# Side-chain swaps in a nanobody against a DUF2147 protein

The target was a DUF2147 domain-containing protein from Haliscomenobacter.

Target sequence: MKNLLLFAFLLLTSWLAAQNNELSGKWVGVLTQQEGGFRQKYYCELVIQQKGNKITGTTYVSVEKVHAEMAFTGEVNGSVITFKENRIIQYSKLDDMAWCLKWGNLSLRKKGTTWFLEGMWDGQSIYGPCIPGKVFLQKEVPRA

Starting nanobody, numbered sequentially along the chain: EVQLVESGGGLVQAGGSLRLSCVASGIILDSVLYAWYRQPPGNERDWVATIILDLTAEADSVKGRFTVSRDNAKNTLYLQMNSLEPEDTATYYCWDFSRDIWGQGTLVTVSS

Backbone model:
């Protein structure tokens, strides 16, 4: 069924994918942070479950052998996804850092057979507002 | 109606103490993060203190003087302010991160 939908213009297929639950799955890539943050680049996974125009799921972000896993909720409007982390699942950290609870907007884009989510994030830590950054994710292909 | 209402502000002499309250109504205190902010006259809102579950942190300018806490049975957040200084003069706000709602604020004036 999904293979039959590889036709059409890129913008149309992106719009149809968002309406047809194409967001569900695992997305992997990077999260960046502007100068003054703890680090400039973090490994990032986003696991999305889409039901209509609503999304839920988890983020996993890591750097230097520490990590944070958060739950989020969000919404889909066309090719744009908004999300907000609203629960801490688990984490480890270094002494001189704090993890941010994040929110942001991501745009869904298709290039060839590969789906991407790209956008910006902002956040709040236990020590106040975070230094924001960007998110760059690619949908993971299931492996046999 | 879902809202946060601050109280306990007023005029106090330098060196004095106040306890601010933030009462949630129409909701329970179940957000992952709550914070106190303050806005000095003619200035931007500044972060004061955060509570995440049972973890707390305070801004460097108030550390050791201010303590954030909550009482879930009373559906209330607190900011205990000790050793007040004139530069603590501001309108104090509580914030529910998850719902993105703010209280109306309570004014604290510290006289020298």

However plausible they seem, the structures and binding effects described here were all computed, not measured.

## W to L at position 95

The first candidate, W to L at position 95 in the binder's CDR3 loop, underperformed the starting design by a wide margin in silico. The tryptophan had rested against the target's Q124, and with leucine there was no reliable prediction of how the nanobody sat. A broad, flat ring may cover a glutamine in a way that a smaller, branched side chain cannot. W95 stayed.

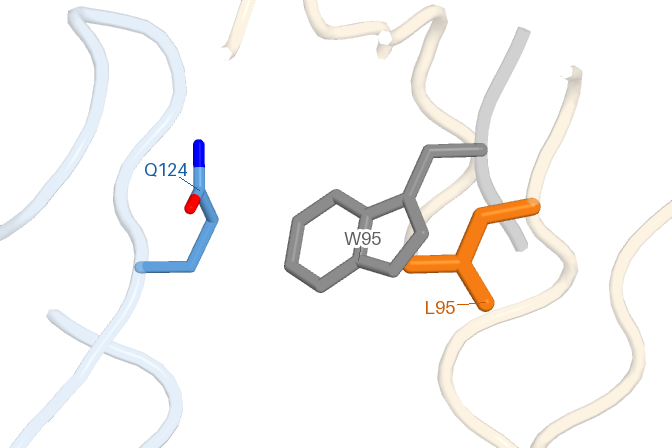
W to L at position 95 beside Q124, with the old side chain in gray, the new one in orange and the target in blue. Dashes in these pictures mark polar contacts in a single prediction; the discussion ignores those that don't recur across predictions.

## L to E at position 55

Swapping L to E at position 55, in CDR2, gave a candidate that outperformed the starting design in silico. Both side chains only grazed the target's Y91 and I126, so the contacts did not explain the gain. Possibly a charged group suited this peripheral spot better than a greasy one. The E55 candidate became the best design so far.

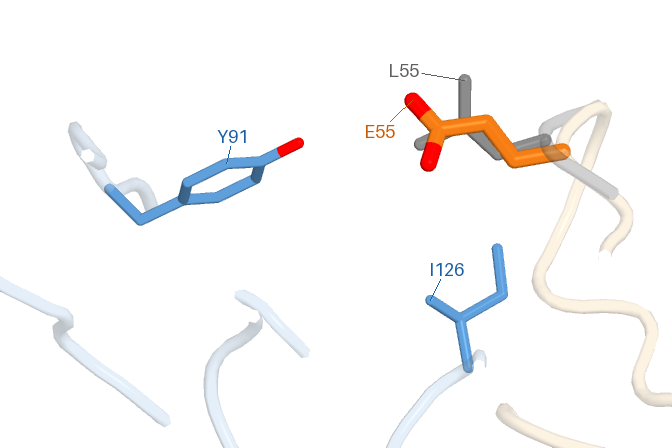
L to E at position 55, with the target's Y91 and I126.

## T to W at position 50

With T to W at position 50, also in CDR2, the nanobody heavily underperformed the best design so far in silico. Threonine had nestled against the target's I126 and hydrogen-bonded to its backbone, whereas the tryptophan version could not be placed with any certainty. The large ring probably lacked room, and it also removed the hydroxyl. The swap was dropped.

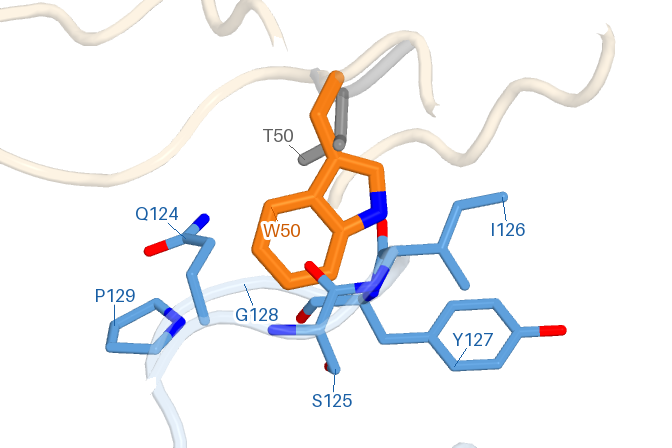
T to W at position 50, laid onto the earlier design's pose beside target residues Q124 to P129.

## S to I at position 98

In CDR3, S to I at position 98 underperformed badly in silico and was discarded. Serine had only brushed the target's K84 and N86, while isoleucine leaned on N86 and made a backbone hydrogen bond to K84. Those added contacts did not account for the loss, though a hydrophobic, branched group may be a poor neighbor for such polar residues.

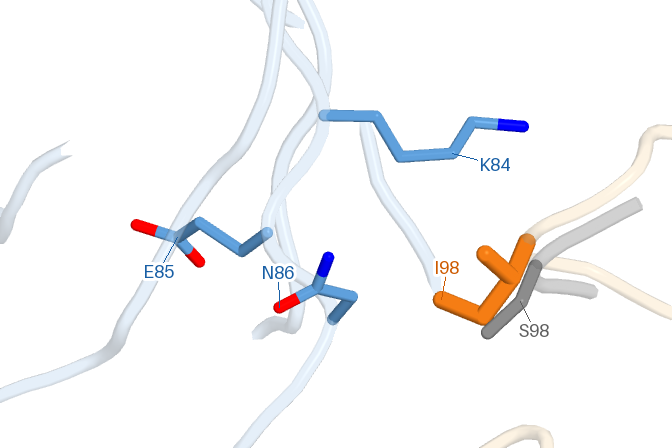
S to I at position 98, with the target's K84, E85 and N86.

## L to R at position 33 and T to H at position 50

This candidate paired L to R at position 33, in CDR1, with T to H at position 50, and it greatly underperformed in silico. The leucine had lain against the target's L101 and Q124, and the threonine had bonded to the backbone of I126. After the swaps, no dependable binding arrangement emerged. Either larger side chain could have crowded the interface, but their effects could not be separated. Neither was kept.

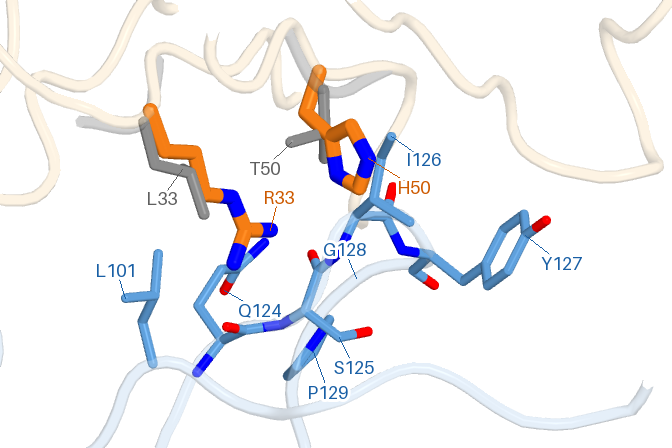
L to R at position 33 and T to H at position 50, laid onto the earlier design's pose near the target's L101 and Q124 to P129.

## I to R at position 52

I to R at position 52, in CDR2, roughly matched the best design so far in silico. Arginine preserved isoleucine's contact with the target's I126 and also reached I88, while the binder's E55 settled against I126. Arginine's long carbon stem can plausibly stand in for a hydrophobic residue. The extra contacts brought no clear benefit, and I52 remained.

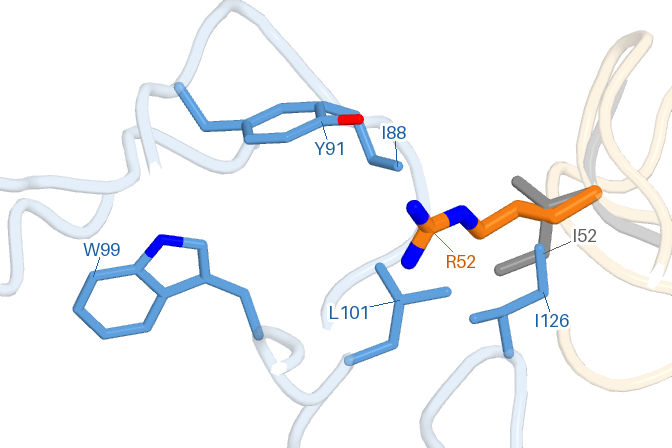
I to R at position 52, among the target's I88, Y91, W99, L101 and I126.

## L to F at position 33

The candidate carrying L to F at position 33 sharply underperformed in silico. Leucine had fitted against the target's L101 and Q124, but phenylalanine left the nanobody's placement uncertain. Since both are hydrophobic, the likelier problem was the size and rigidity of the ring. Leucine was retained.

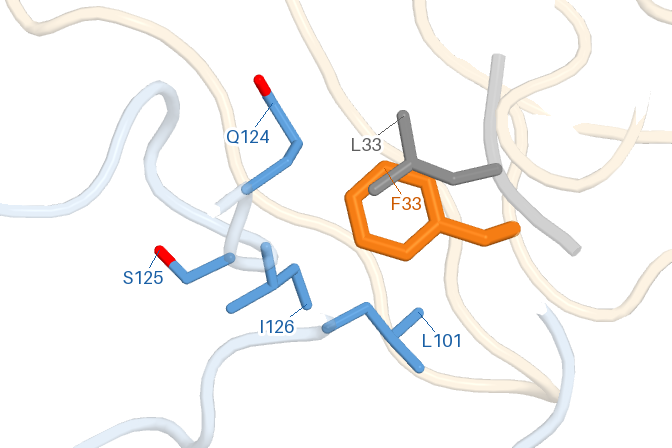
L to F at position 33, with the target's L101, Q124, S125 and I126.

## W to L at position 95, alongside E55

W to L at position 95 came up again, now in the design containing E55, and it underperformed severely in silico. This time the model showed leucine scarcely reaching the target's Q124, which tryptophan had pressed against. That supported the idea that this position needed a large surface, and W95 was kept.

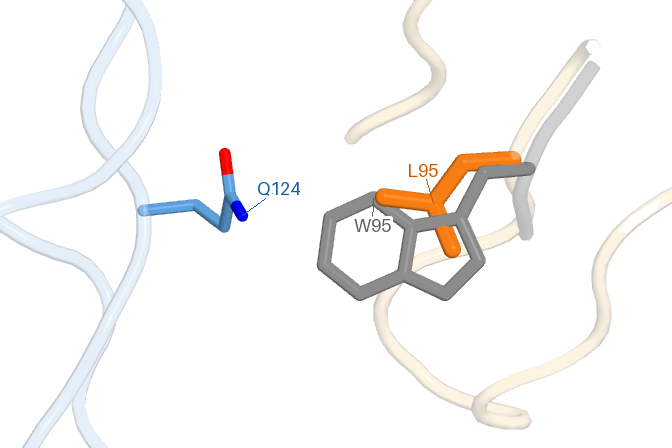
W to L at position 95, next to the target's Q124.

## T to K at position 56

Changing T to K at position 56, in CDR2, made little difference in silico. Threonine and lysine each had only a glancing contact with the target's I126, suggesting that the position lay too near the edge for added length or charge to matter. The best design so far kept T56.

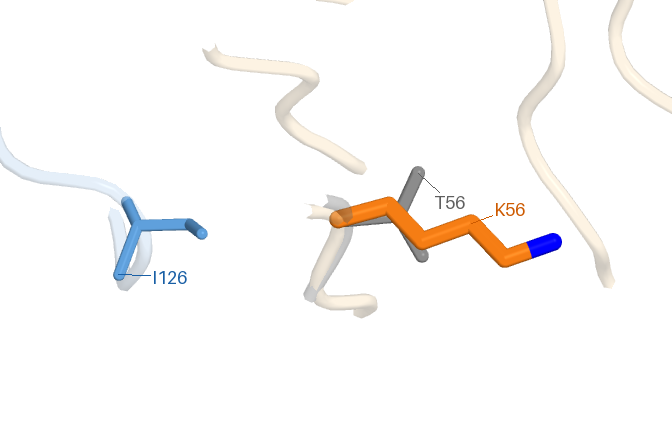
T to K at position 56, near the target's I126.

## F to Y at position 97

F to Y at position 97, in CDR3, outperformed the best design so far in silico. Like phenylalanine, tyrosine sat against the target's K84, L101, W103 and Q124 and made a backbone hydrogen bond to K84. It added a hydrogen bond to the backbone of the target's E85, and the binder's Y37 gained contact with the target's P129.

Tyrosine is phenylalanine with a hydroxyl at its tip, so the gain probably came from adding a polar bond while preserving the ring's fit. Y97 was carried forward with E55.

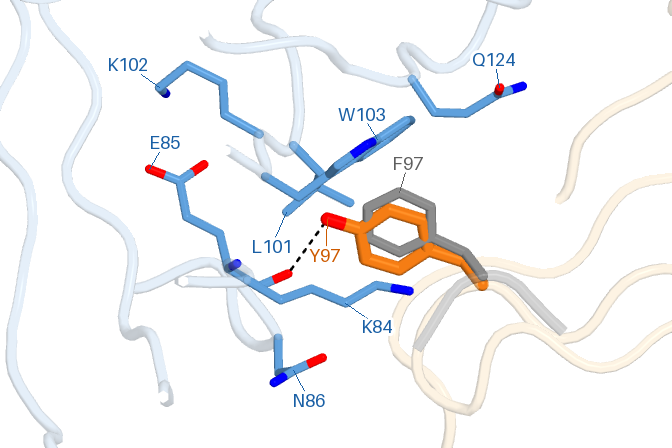
F to Y at position 97, with target residues including K84, E85, L101, W103 and Q124.

## L to G at position 33

A candidate with L to G at position 33 performed about on a par with the best design so far in silico. Leucine's contacts with the target's L101 and Q124 vanished, and glycine made no lasting ones. However, the binder's I52 picked up the target's L101 and S125, and its T50 switched hydrogen bond partners from the I126 backbone to Q124. These adjustments may have offset the missing side chain. With no clear gain, L33 stayed.

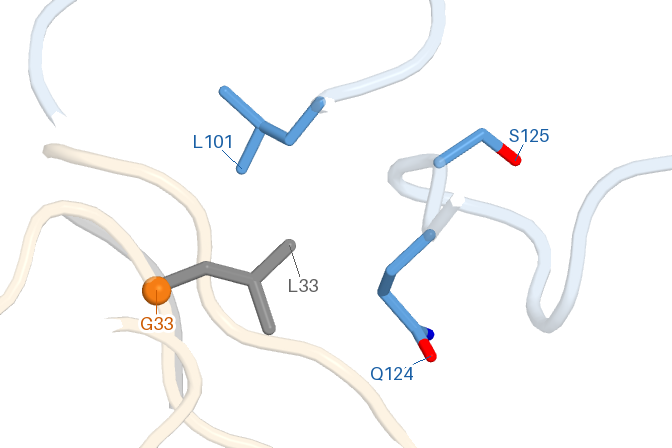
L to G at position 33, with the target's L101, Q124 and S125.

## Y to A at position 97

Y to A at position 97 underperformed drastically in silico and was set aside. Tyrosine had spanned the target's K84, L101, W103 and Q124 and bonded to the E85 backbone. With only a methyl group left, no trustworthy complex was predicted, which suggested that the ring served as an anchor.

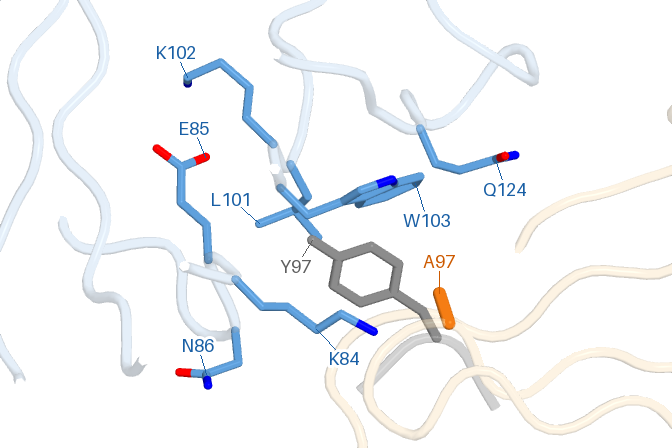
Y to A at position 97, facing the target's K84 to N86, L101 to W103, and Q124.

## L to P at position 33

After a swap of L to P at position 33, the nanobody strongly underperformed in silico. Proline still touched the target's L101 but lost Q124, and the binder's neighboring V32 came away from the target's N86, I88 and L101. The binder's Y97 did gain a hydrogen bond to the L101 backbone.

Because glycine had been tolerated, losing leucine was unlikely to be the whole cause. Proline's constrained backbone more probably bent CDR1 and displaced V32. The swap was not kept.

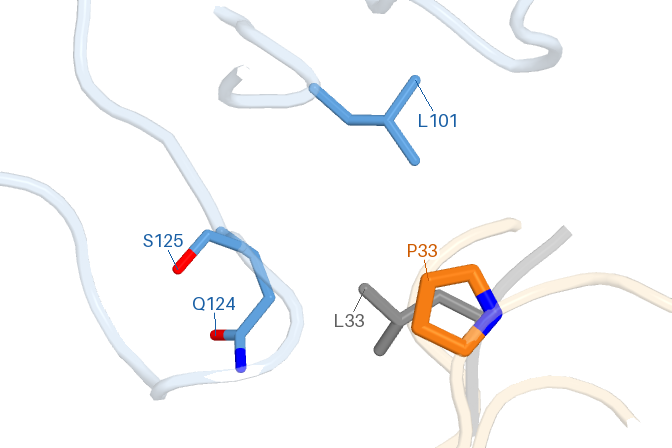
L to P at position 33, beside the target's L101, Q124 and S125.

## T to S at position 50 and S to N at position 98

Together, T to S at position 50 and S to N at position 98 outperformed the best design so far in silico. S50 kept threonine's contact with the target's I126 and the hydrogen bond to its backbone. The binder's S98 had by this stage been hydrogen-bonding to the target's N86; asparagine bonded to that residue's backbone and also lay against it. The binder's Y37 lost its contact with the target's P129.

Asparagine's amide may have offered a polar match that isoleucine lacked, but neither swap was tried alone, so neither could take the credit. Both were carried forward.

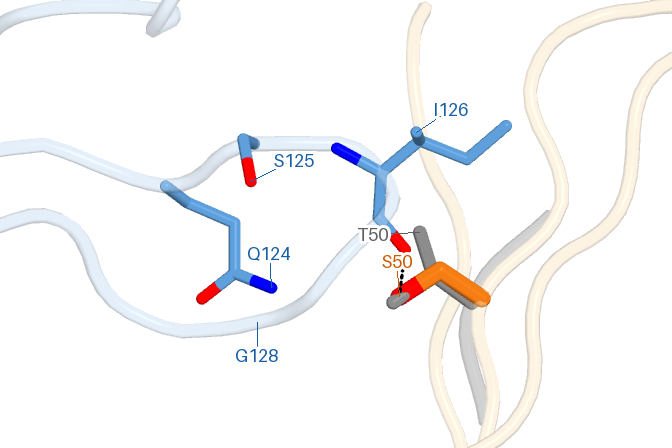
T to S at position 50, with the target's Q124, S125, I126 and G128.

## Y to V at position 97

In silico, Y to V at position 97 underperformed the updated best design by a long way. Where tyrosine had engaged the target's K84, E85, L101, W103 and Q124, valine yielded no convincing placement. Being hydrophobic was apparently not enough without the ring's reach and flat face. Y97 remained.

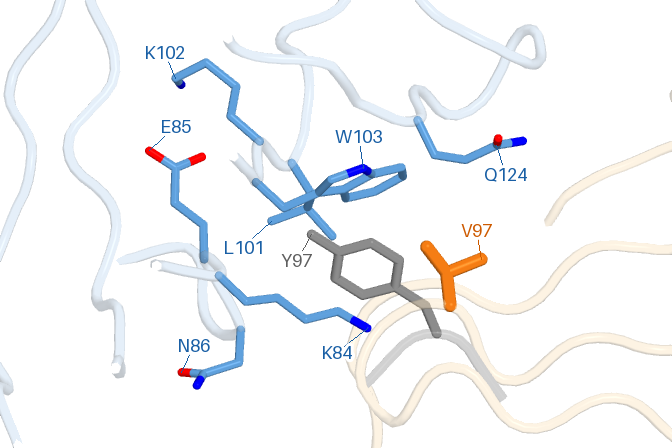
Y to V at position 97, with target residues including K84, L101, W103 and Q124.

## Y to G at position 97

The candidate with Y to G at position 97 greatly underperformed in silico and was dropped. Glycine removed both the ring that had met the target's L101 and W103 and the hydroxyl available to the E85 backbone, and the predicted complex became unreliable. Extra loop flexibility might have contributed, but the missing ring was the simplest explanation shared with alanine and valine.

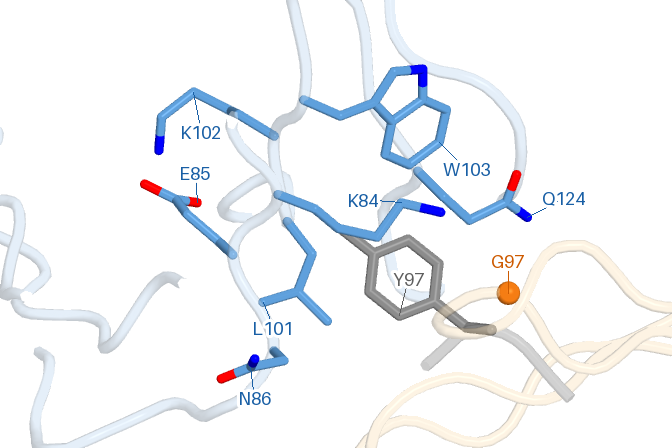
Y to G at position 97, near the target's K84 to N86, L101 to W103, and Q124.

## V to A at position 32

V to A at position 32, in CDR1, underperformed by a large margin in silico. Valine had tucked against the target's N86, R87, I88 and L101, whereas alanine only skimmed N86 and R87. In the binder's framework, Y37 lost its hydrogen bond to the target's Q124, and W47 parted from G128 and P129.

The binder's L33, I52 and L53 gained contacts with the target's I126, L101 and I88, respectively. Such scattered changes suggested that valine had helped set the angle of the whole nanobody. V32 stayed.

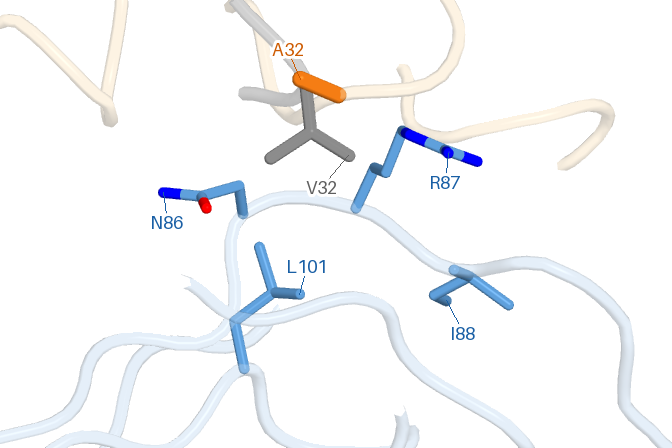
V to A at position 32, with the target's N86, R87, I88 and L101.

## The resulting design

The overall best design combined T to S at position 50, L to E at position 55, F to Y at position 97 and S to N at position 98. It far outperformed the starting nanobody in silico, and its interface was predicted with confidence.

Final sequence: EVQLVESGGGLVQAGGSLRLSCVASGIILDSVLYAWYRQPPGNERDWVASIILDETAEADSVKGRFTVSRDNAKNTLYLQMNSLEPEDTATYYCWDYNRDIWGQGTLVTVSS

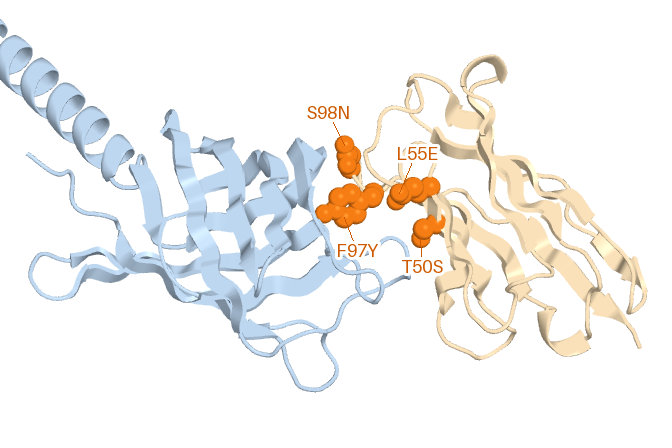
The whole final complex, with the target in pale blue, the binder in pale orange and the side chains that differ from the start as orange spheres.

## What this target wants from a binder

The predictions favored an aromatic ring at binder position 97, best of all tyrosine, which met the target's K84, L101, W103 and Q124 and bonded to the E85 backbone. They also favored tryptophan at 95 against the target's Q124, valine at 32 against N86 to I88 and L101, and a small hydroxyl-bearing residue at 50 for the I126 backbone. Polar side chains did best at 98, beside the target's N86, and glutamate beat leucine at 55. The binder's Y37, W47 and A57 completed the interface but were never varied.

Binder positions 52 and 56 accepted a positive charge without benefit, and 33 tolerated glycine. The swaps to avoid, as modelled, were those that shrank 32, 95 or 97, put a bulky ring at 33 or 50, or placed proline at 33 or isoleucine at 98.